The surface this binder covered has two parts: a helical face, where hydrophobic side chains lie beside a run of acidic ones, and the exposed edge of a neighbouring β-strand. Both belong to a bacterial toxin of the RelE/ParE family, from a type II toxin-antitoxin system. All structures and binding outcomes here were predicted by computation, not measured.

Target sequence: MKIVWTRLALEDLNHAYEYIATNNPDAALDTIERIENAINRLLQYPEMGRLGKVAGTRELVVIDTPFIVPYRVRGDRLEILAVIHGARKWPEGF

Starting binder, 87 residues: MSYSFNLKNFDQEQIDKLLEFADDVVEKLGGDKEKAEKVKQVVSDAIEVVKAHGGTSKIARVSFLLALAAIMALAGTDDFELSFLNQ

A model of the two together, with the target as the first chain:
Amino acid sequence: MKIVWTRLALEDLNHAYEYIATNNPDAALDTIERIENAINRLLQYPEMGRLGKVAGTRELVVIDTPFIVPYRVRGDRLEILAVIHGARKWPEGF
Amino acid sequence: MSYSFNLKNFDQEQIDKLLEFADDVVEKLGGDKEKAEKVKQVVSDAIEVVKAHGGTSKIARVSFLLALAAIMALAGTDDFELSFLNQ
């Protein structure tokens, strides 16, 4: 099984980094690492996220961050769909 | 076009894959010199971080992922797929 990042999810990740790094570059790096580590755990436990609002998706809550990661499993692909700040309104679809 | 990376150790193989991806993005940019130079700068900066901190370090791993994100943003298309096969 392999992790596949959509372009939207990579843009979200970059925006999350830059938003935090404006005031605290070390905290920004730590946050990206927490997100990456949480996503890597999905390779062992692909169903650990809660059922998502969009059919066929799940959502990973990244502990100790405000971020949630919608994802989808298709065959041997674990697709990272977005990286969303949890206080933000959820997208209608992906 | 699909590219596969290992985020656990950024050895010469991963650097070569990054260079291949970057070259293909530059070709897709169709002569946009400003964006092509930005892609090359992002690649150069990421390689310098790996050399300075080692390919297994947290800062190298995060910097490489962010470099891939920046290159994808400059490409501006869904024609490229990035995957990570480690663990």

In the starting model, the binder's third helix lay across the helical face, with its V62, L65, L66, A69 and M72 in the middle of the interface and its K58 and R61 reaching the acidic residues. The binder's second strand paired with the target's strand through backbone hydrogen bonds from L82 and F84. Each variant was built on, and compared with, the best design at that point, called the parent.

## Variant 1: R61Y/L66Y/T77L

R61Y/L66Y/T77L left the design a much weaker binder in the prediction. In the parent's helix, R61 formed salt bridges with the target's E33 and E36, and L66 rested on the target's Y17. Binder loop residue T77 only grazed the target's R7. The variant could not be placed reliably, and no single edit can be blamed.

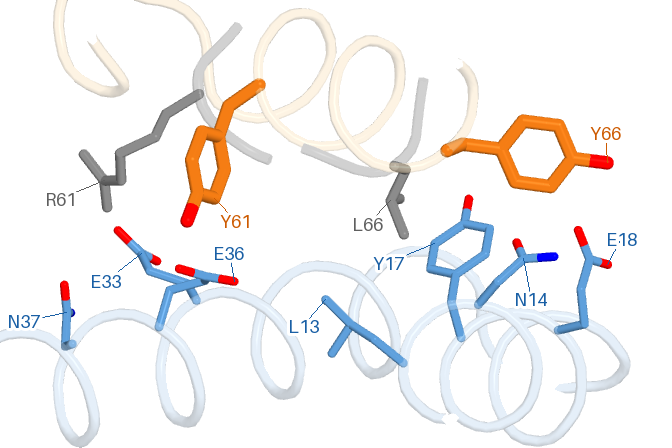
R61Y and L66Y near the target's Y17, E33 and E36, with old side chains in gray, new ones in orange and target residues in blue. Only one of the repeated predictions is pictured each time, with dashes for its possible hydrogen bonds; some don't hold up in repeat predictions, and the text doesn't count them.

## Variant 2: L82Q

For L82Q, the predicted result was a large loss of binding relative to the parent. The binder's L82 had shared a backbone hydrogen bond with the target's W5, but glutamine gave no dependable complex. Since glutamine offers the same backbone groups, the leucine side chain probably mattered in its own right.

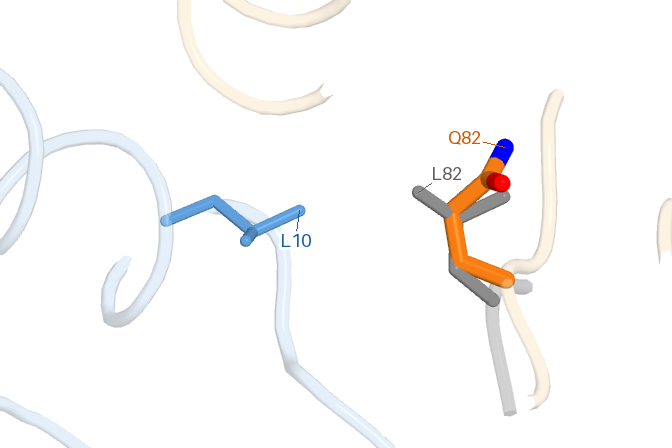
L82Q beside the target's L10.

## Variant 3: L82G

Introducing L82G into the binder sharply decreased its predicted affinity. Again, no trustworthy binding arrangement emerged. Glycine removes the side chain and makes the backbone more flexible, which may have unsettled the strand that paired with the target's W5.

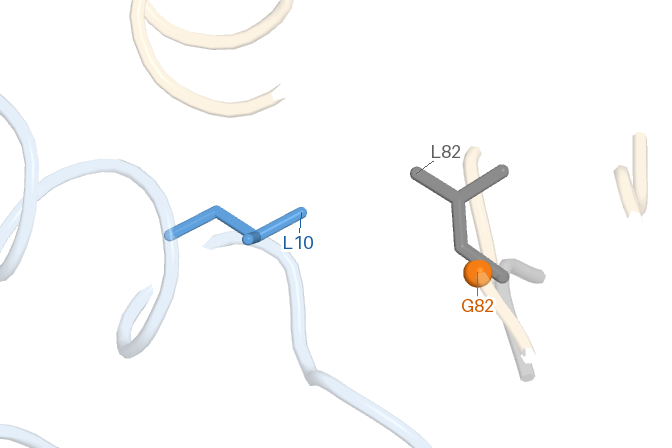
L82G with the target's L10.

## Variant 4: R61M/L65Q/F84V

Computed affinity after R61M/L65Q/F84V was greatly reduced. The binder's M61 touched the target's E33 but lacked arginine's salt bridges, while Q65 stayed against the target's L13 and added a hydrogen bond to its E36. On the binder's strand, V84 kept the backbone bond to the target's I3 but no longer reached W5. Lost charge pairing, lost packing or both could be responsible.

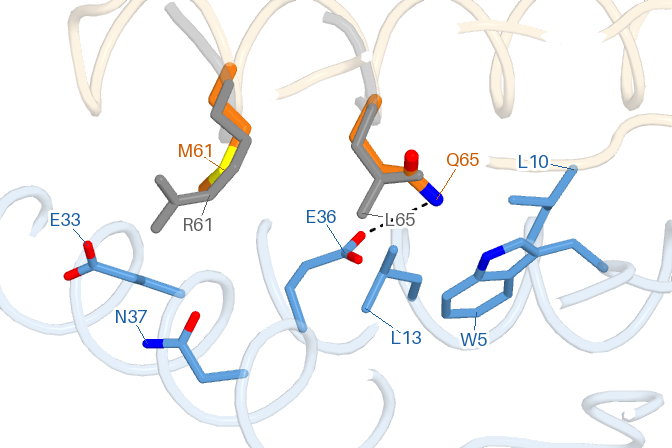
L65Q and R61M among the target's L13, E33 and E36.

## Variant 5: M72E

The M72E variant's affinity was predicted to sink far below the parent's. Near the end of the binder's helix, M72 had nestled against the target's R7 and L10. Glutamate could in principle pair with that arginine, yet no reliable complex formed, suggesting that the site needs methionine's nonpolar surface.

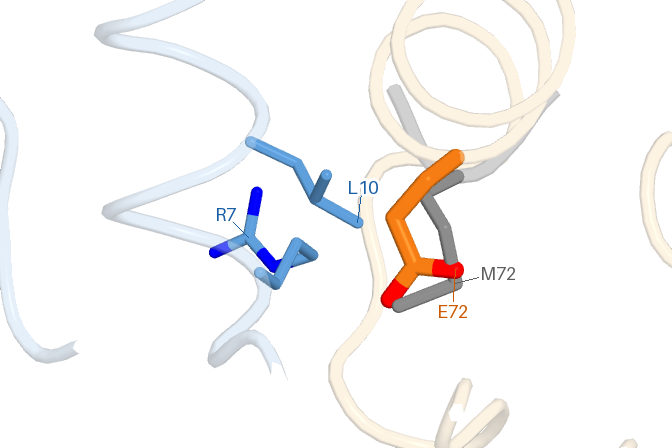
M72E next to the target's R7 and L10.

## Variant 6: R61K

The R61K variant was expected to bind about as well as the parent, and it was not kept. Lysine held the salt bridge to the target's E36 while losing the one to E33. A positive charge near this acidic patch seemed sufficient, even without arginine's broader reach.

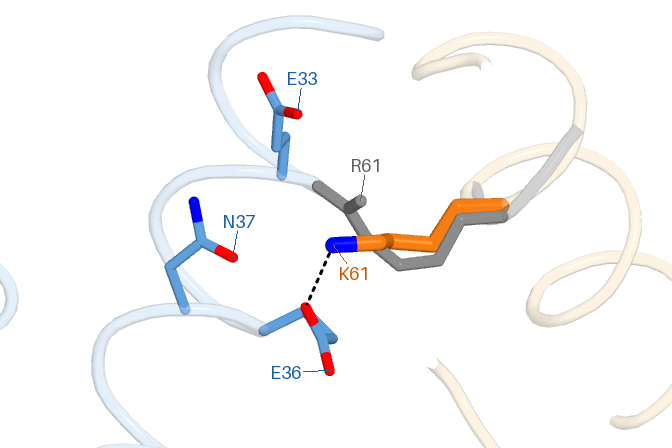
R61K facing the target's E33, E36 and N37.

## Variant 7: S83E

S83E left the design about an equally good binder in the model. On the binder's strand, glutamate preserved serine's contact with the target's K2 and added salt bridges to the target's K2 and R77. Exposed charge pairs often do little more than repay the cost of shedding water, which may explain the tie. The parent stayed in place.

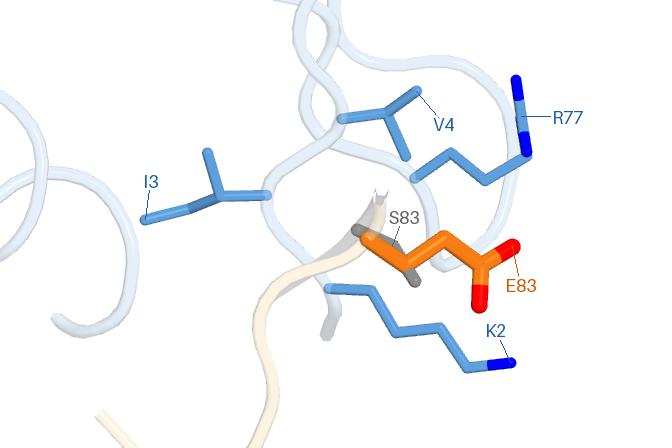
S83E alongside the target's K2, V4 and R77.

## Variant 8: I59G/R61H/L65V

With I59G/R61H/L65V, modelled binding showed a loss relative to the parent. In the binder's helix, G59 gave up a faint contact with the target's L29, and H61 replaced the salt bridges with a hydrogen bond to the target's E36. The shorter V65 touched that same glutamate instead of the target's L13. Any of these could have contributed.

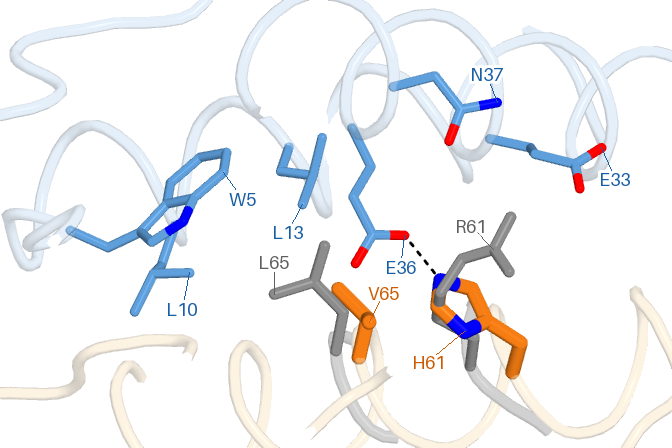
R61H and L65V near the target's L13, E33 and E36.

## Variant 9: R61D/L66I/L82F

Introducing R61D/L66I/L82F greatly decreased the computed affinity. The binder's I66 reached the target's I32 as well as Y17, and F82 added packing against the target's L10. However, D61 brought a negative charge to the acidic patch, and the salt bridges at that position vanished, along with the one from binder K58 to target D30. Repulsion is a plausible cause, though it was not isolated.

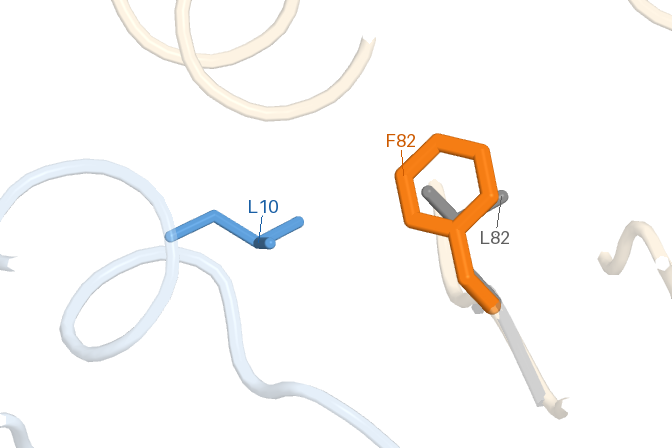
L82F beside the target's L10.

## Variant 10: K58Y/L66I/L82F

Predicted affinity after K58Y/L66I/L82F was far lower. Tyrosine cannot reproduce the salt bridges from the binder's K58 to the target's D30 and E33, and the complex was too uncertain to interpret. Because the previous variant also carried L66I/L82F, that pair could have contributed to both losses.

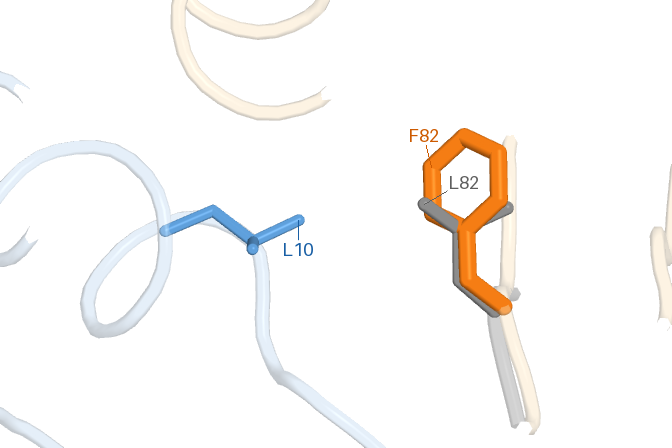
This variant's L82F edit with the target's L10.

## Variant 11: L66Y

The L66Y variant's modelled affinity fell far below the parent's. Tyrosine stayed against the target's Y17 and added a hydrogen bond to its E18, so the contacts do not explain the drop. The larger, more polar ring may simply have fitted poorly between the helices.

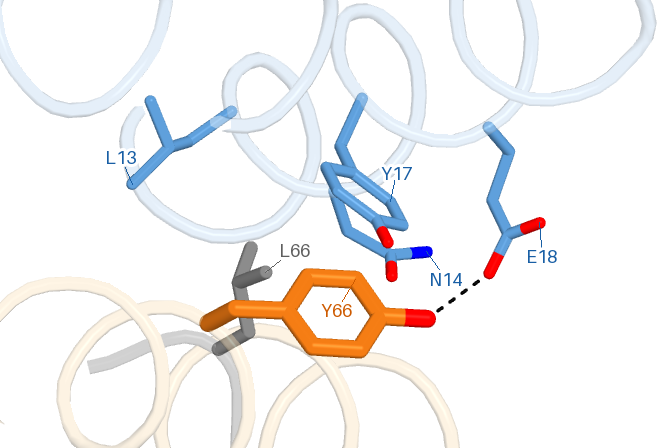
L66Y among the target's L13, N14, Y17 and E18.

## Variant 12: L82A

The L82A variant was predicted to bind the target worse. Alanine maintained the backbone hydrogen bond to the target's W5, so the strands still paired. The loss, milder than with glycine, suggests that leucine's bulk helped support this part of the binder.

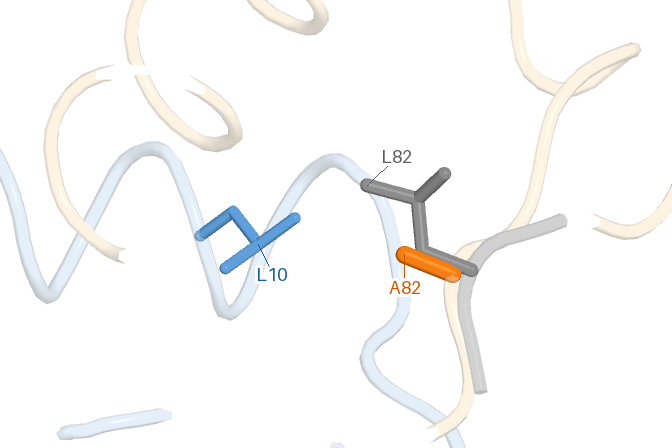
L82A near the target's L10.

## Variant 13: L82N

L82N left the design a weaker binder by prediction. The backbone bond to the target's W5 again survived. Every smaller or more polar replacement for the binder's L82 had fared worse, consistent with a need for hydrophobic bulk, although the contacts do not say why asparagine cost less than glutamine.

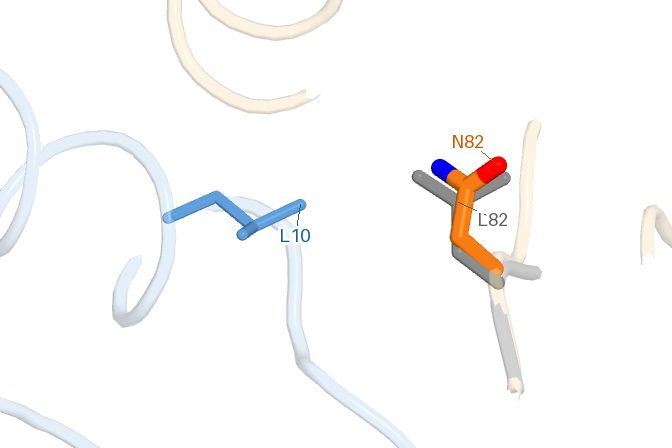
L82N next to the target's L10.

## Variant 14: E81D

For E81D, the computed result was a loss of binding relative to the parent. Aspartate retained the salt bridge from the binder's strand to the target's R77 but lost contact with the target's V4. Glutamate's extra methylene probably let a single side chain serve both purposes.

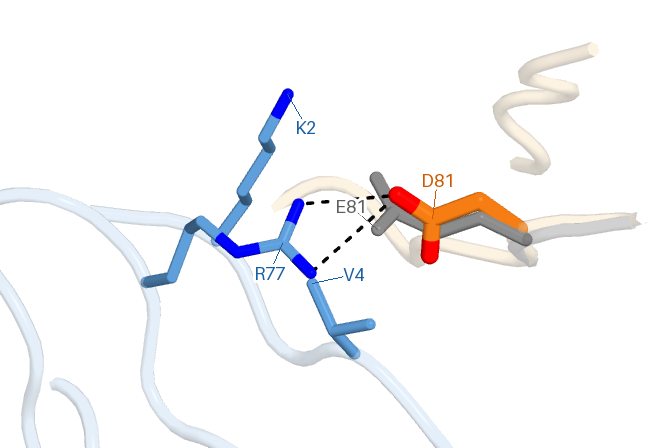
E81D with the target's K2, V4 and R77.

## Variant 15: F84I

Introducing F84I into the binder greatly increased its predicted affinity, and this variant became the parent. Like phenylalanine, isoleucine bonded through its backbone to the target's I3 and leaned on W5. Elsewhere, the binder's L7 and L65 gained contact with the target's E36 as R61 stopped packing against it, and the binder's A73 met the target's E11.

Isoleucine is β-branched and well suited to strands, and its smaller size may have let the binder seat better. Valine is also β-branched, but it had missed the target's W5 in variant 4, where other edits clouded the comparison.

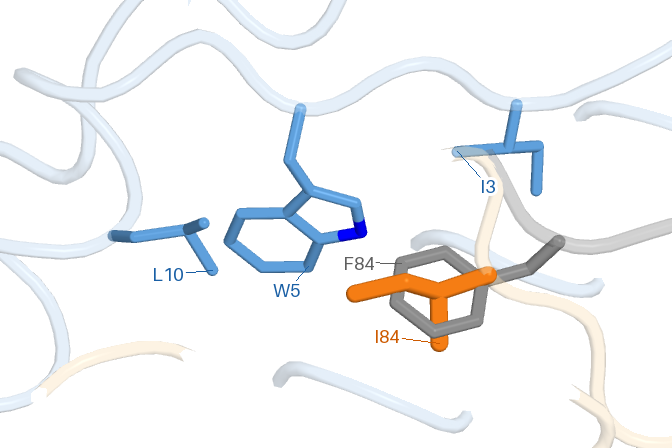
F84I among the target's I3, W5 and L10.

## Variant 16: S83E

Modelled affinity after S83E, now made on top of F84I, was sharply reduced. In this parent, the binder's S83 hydrogen-bonded to the backbone of the target's I3. Glutamate traded that bond for salt bridges to the target's K2 and R77, and the binder's I59 and A73 lost their packing against the target's L29 and E11. A previously neutral edit had become costly, perhaps because serine had taken on a new role.

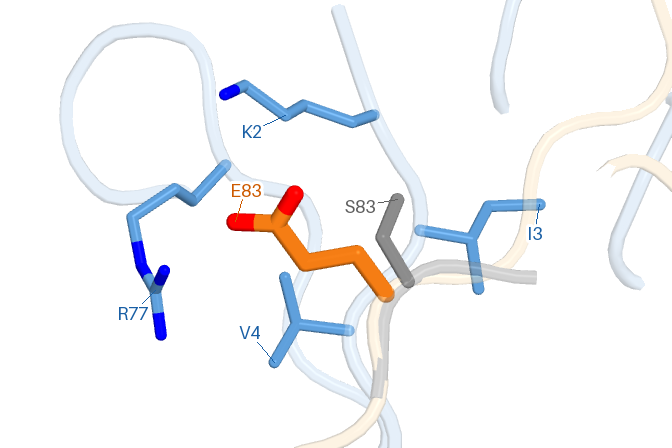
S83E beside the target's K2, I3 and R77.

## Variant 17: L85T

The L85T variant's affinity was predicted to rise above the parent's, and the edit was carried forward with F84I. Leucine had only brushed the target's I3 and L43, whereas threonine hydrogen-bonded to the target's N40. The binder's neighbouring N86 also settled against N40 and moved a hydrogen bond from the target's E36 to N37. A small, polar, strand-friendly residue seemed a better match for this asparagine-lined rim.

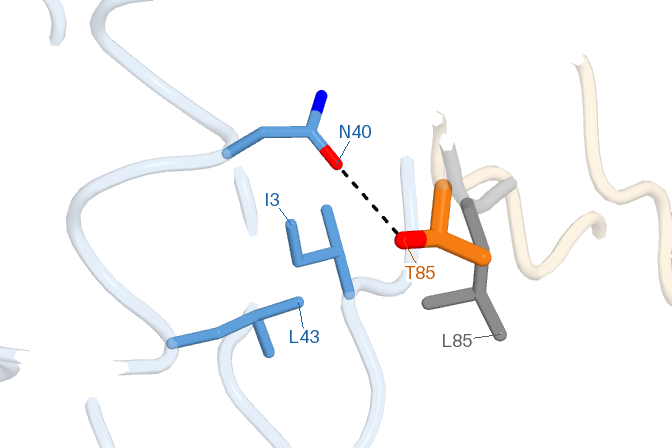
L85T near the target's I3, N40 and L43.

## Variant 18: I59F

The I59F variant was expected to bind worse, and it was set aside. Phenylalanine turned a glancing contact between the binder's helix and the target's L29 into steady packing. That does not account for the loss, but it shows that fuller contact need not improve a design.

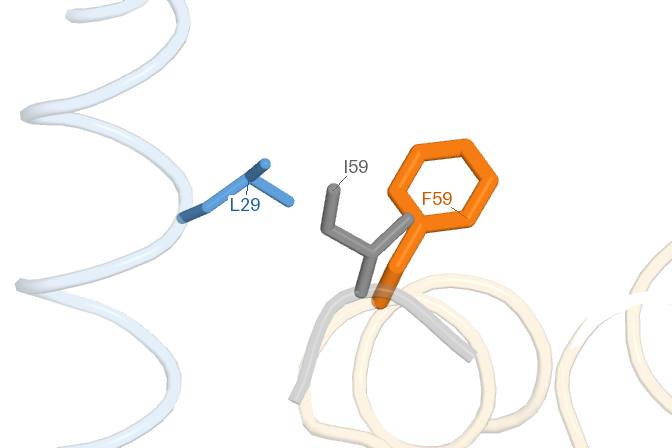
I59F facing the target's L29.

## Variant 19: F10L/K28Y/A70K

F10L/K28Y/A70K left the design a stronger binder in the prediction, and all three edits were kept. Binder positions 10, in a loop, and 28, in the first helix, had no lasting target contact before or after. The binder's K70 reached the target's N14, which alanine had not. Meanwhile, binder L66 gained contact with target L13, and binder R61 let go of target E36. The benefit could have come from the interface or from the binder's own fold, so no one edit earns the credit.

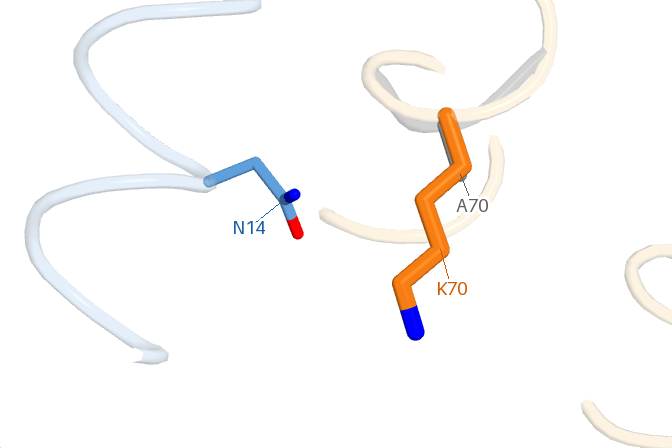
A70K beside the target's N14.

## What the target wants

The best design overall was variant 19, carrying F10L/K28Y/A70K/F84I/L85T, and it was predicted to bind far better than the start.

Its sequence: MSYSFNLKNLDQEQIDKLLEFADDVVEYLGGDKEKAEKVKQVVSDAIEVVKAHGGTSKIARVSFLLALAKIMALAGTDDFELSITNQ

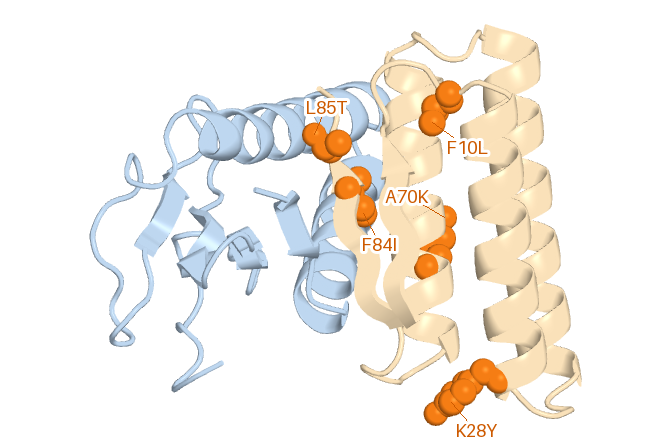
The whole final complex, with the target in pale blue, the binder in pale orange and side chains that differ from the start as orange spheres.

The predictions favor a binder helix with a nonpolar, nonaromatic face. Its V62, L65, L66, A69 and M72 covered the target's L10, L13, Y17, L29 and I32. Positive charges at binder positions 58 and 61 complemented the acidic patch around the target's D30 and E33, with lysine about as good as arginine at 61.

Along the binder's strand, they favor backbone pairing with the target's I3 and W5, supported by closely fitted side chains: glutamate at 81 to reach both V4 and R77 on the target, leucine at 82, serine at 83, isoleucine at 84 against the target's W5, and threonine at 85 to bond with the target's N40.

They argue against aromatic rings at binder positions 59 and 66, glutamate at 72, a shorter acid at 81, and small or polar residues at 82. Removing the positive charge at 58 or 61 also looked risky, though it was only tried alongside other edits. With the binder's I84 in place, the predictions favor keeping the hydrogen bond from S83 to the target's backbone over adding salt bridges there.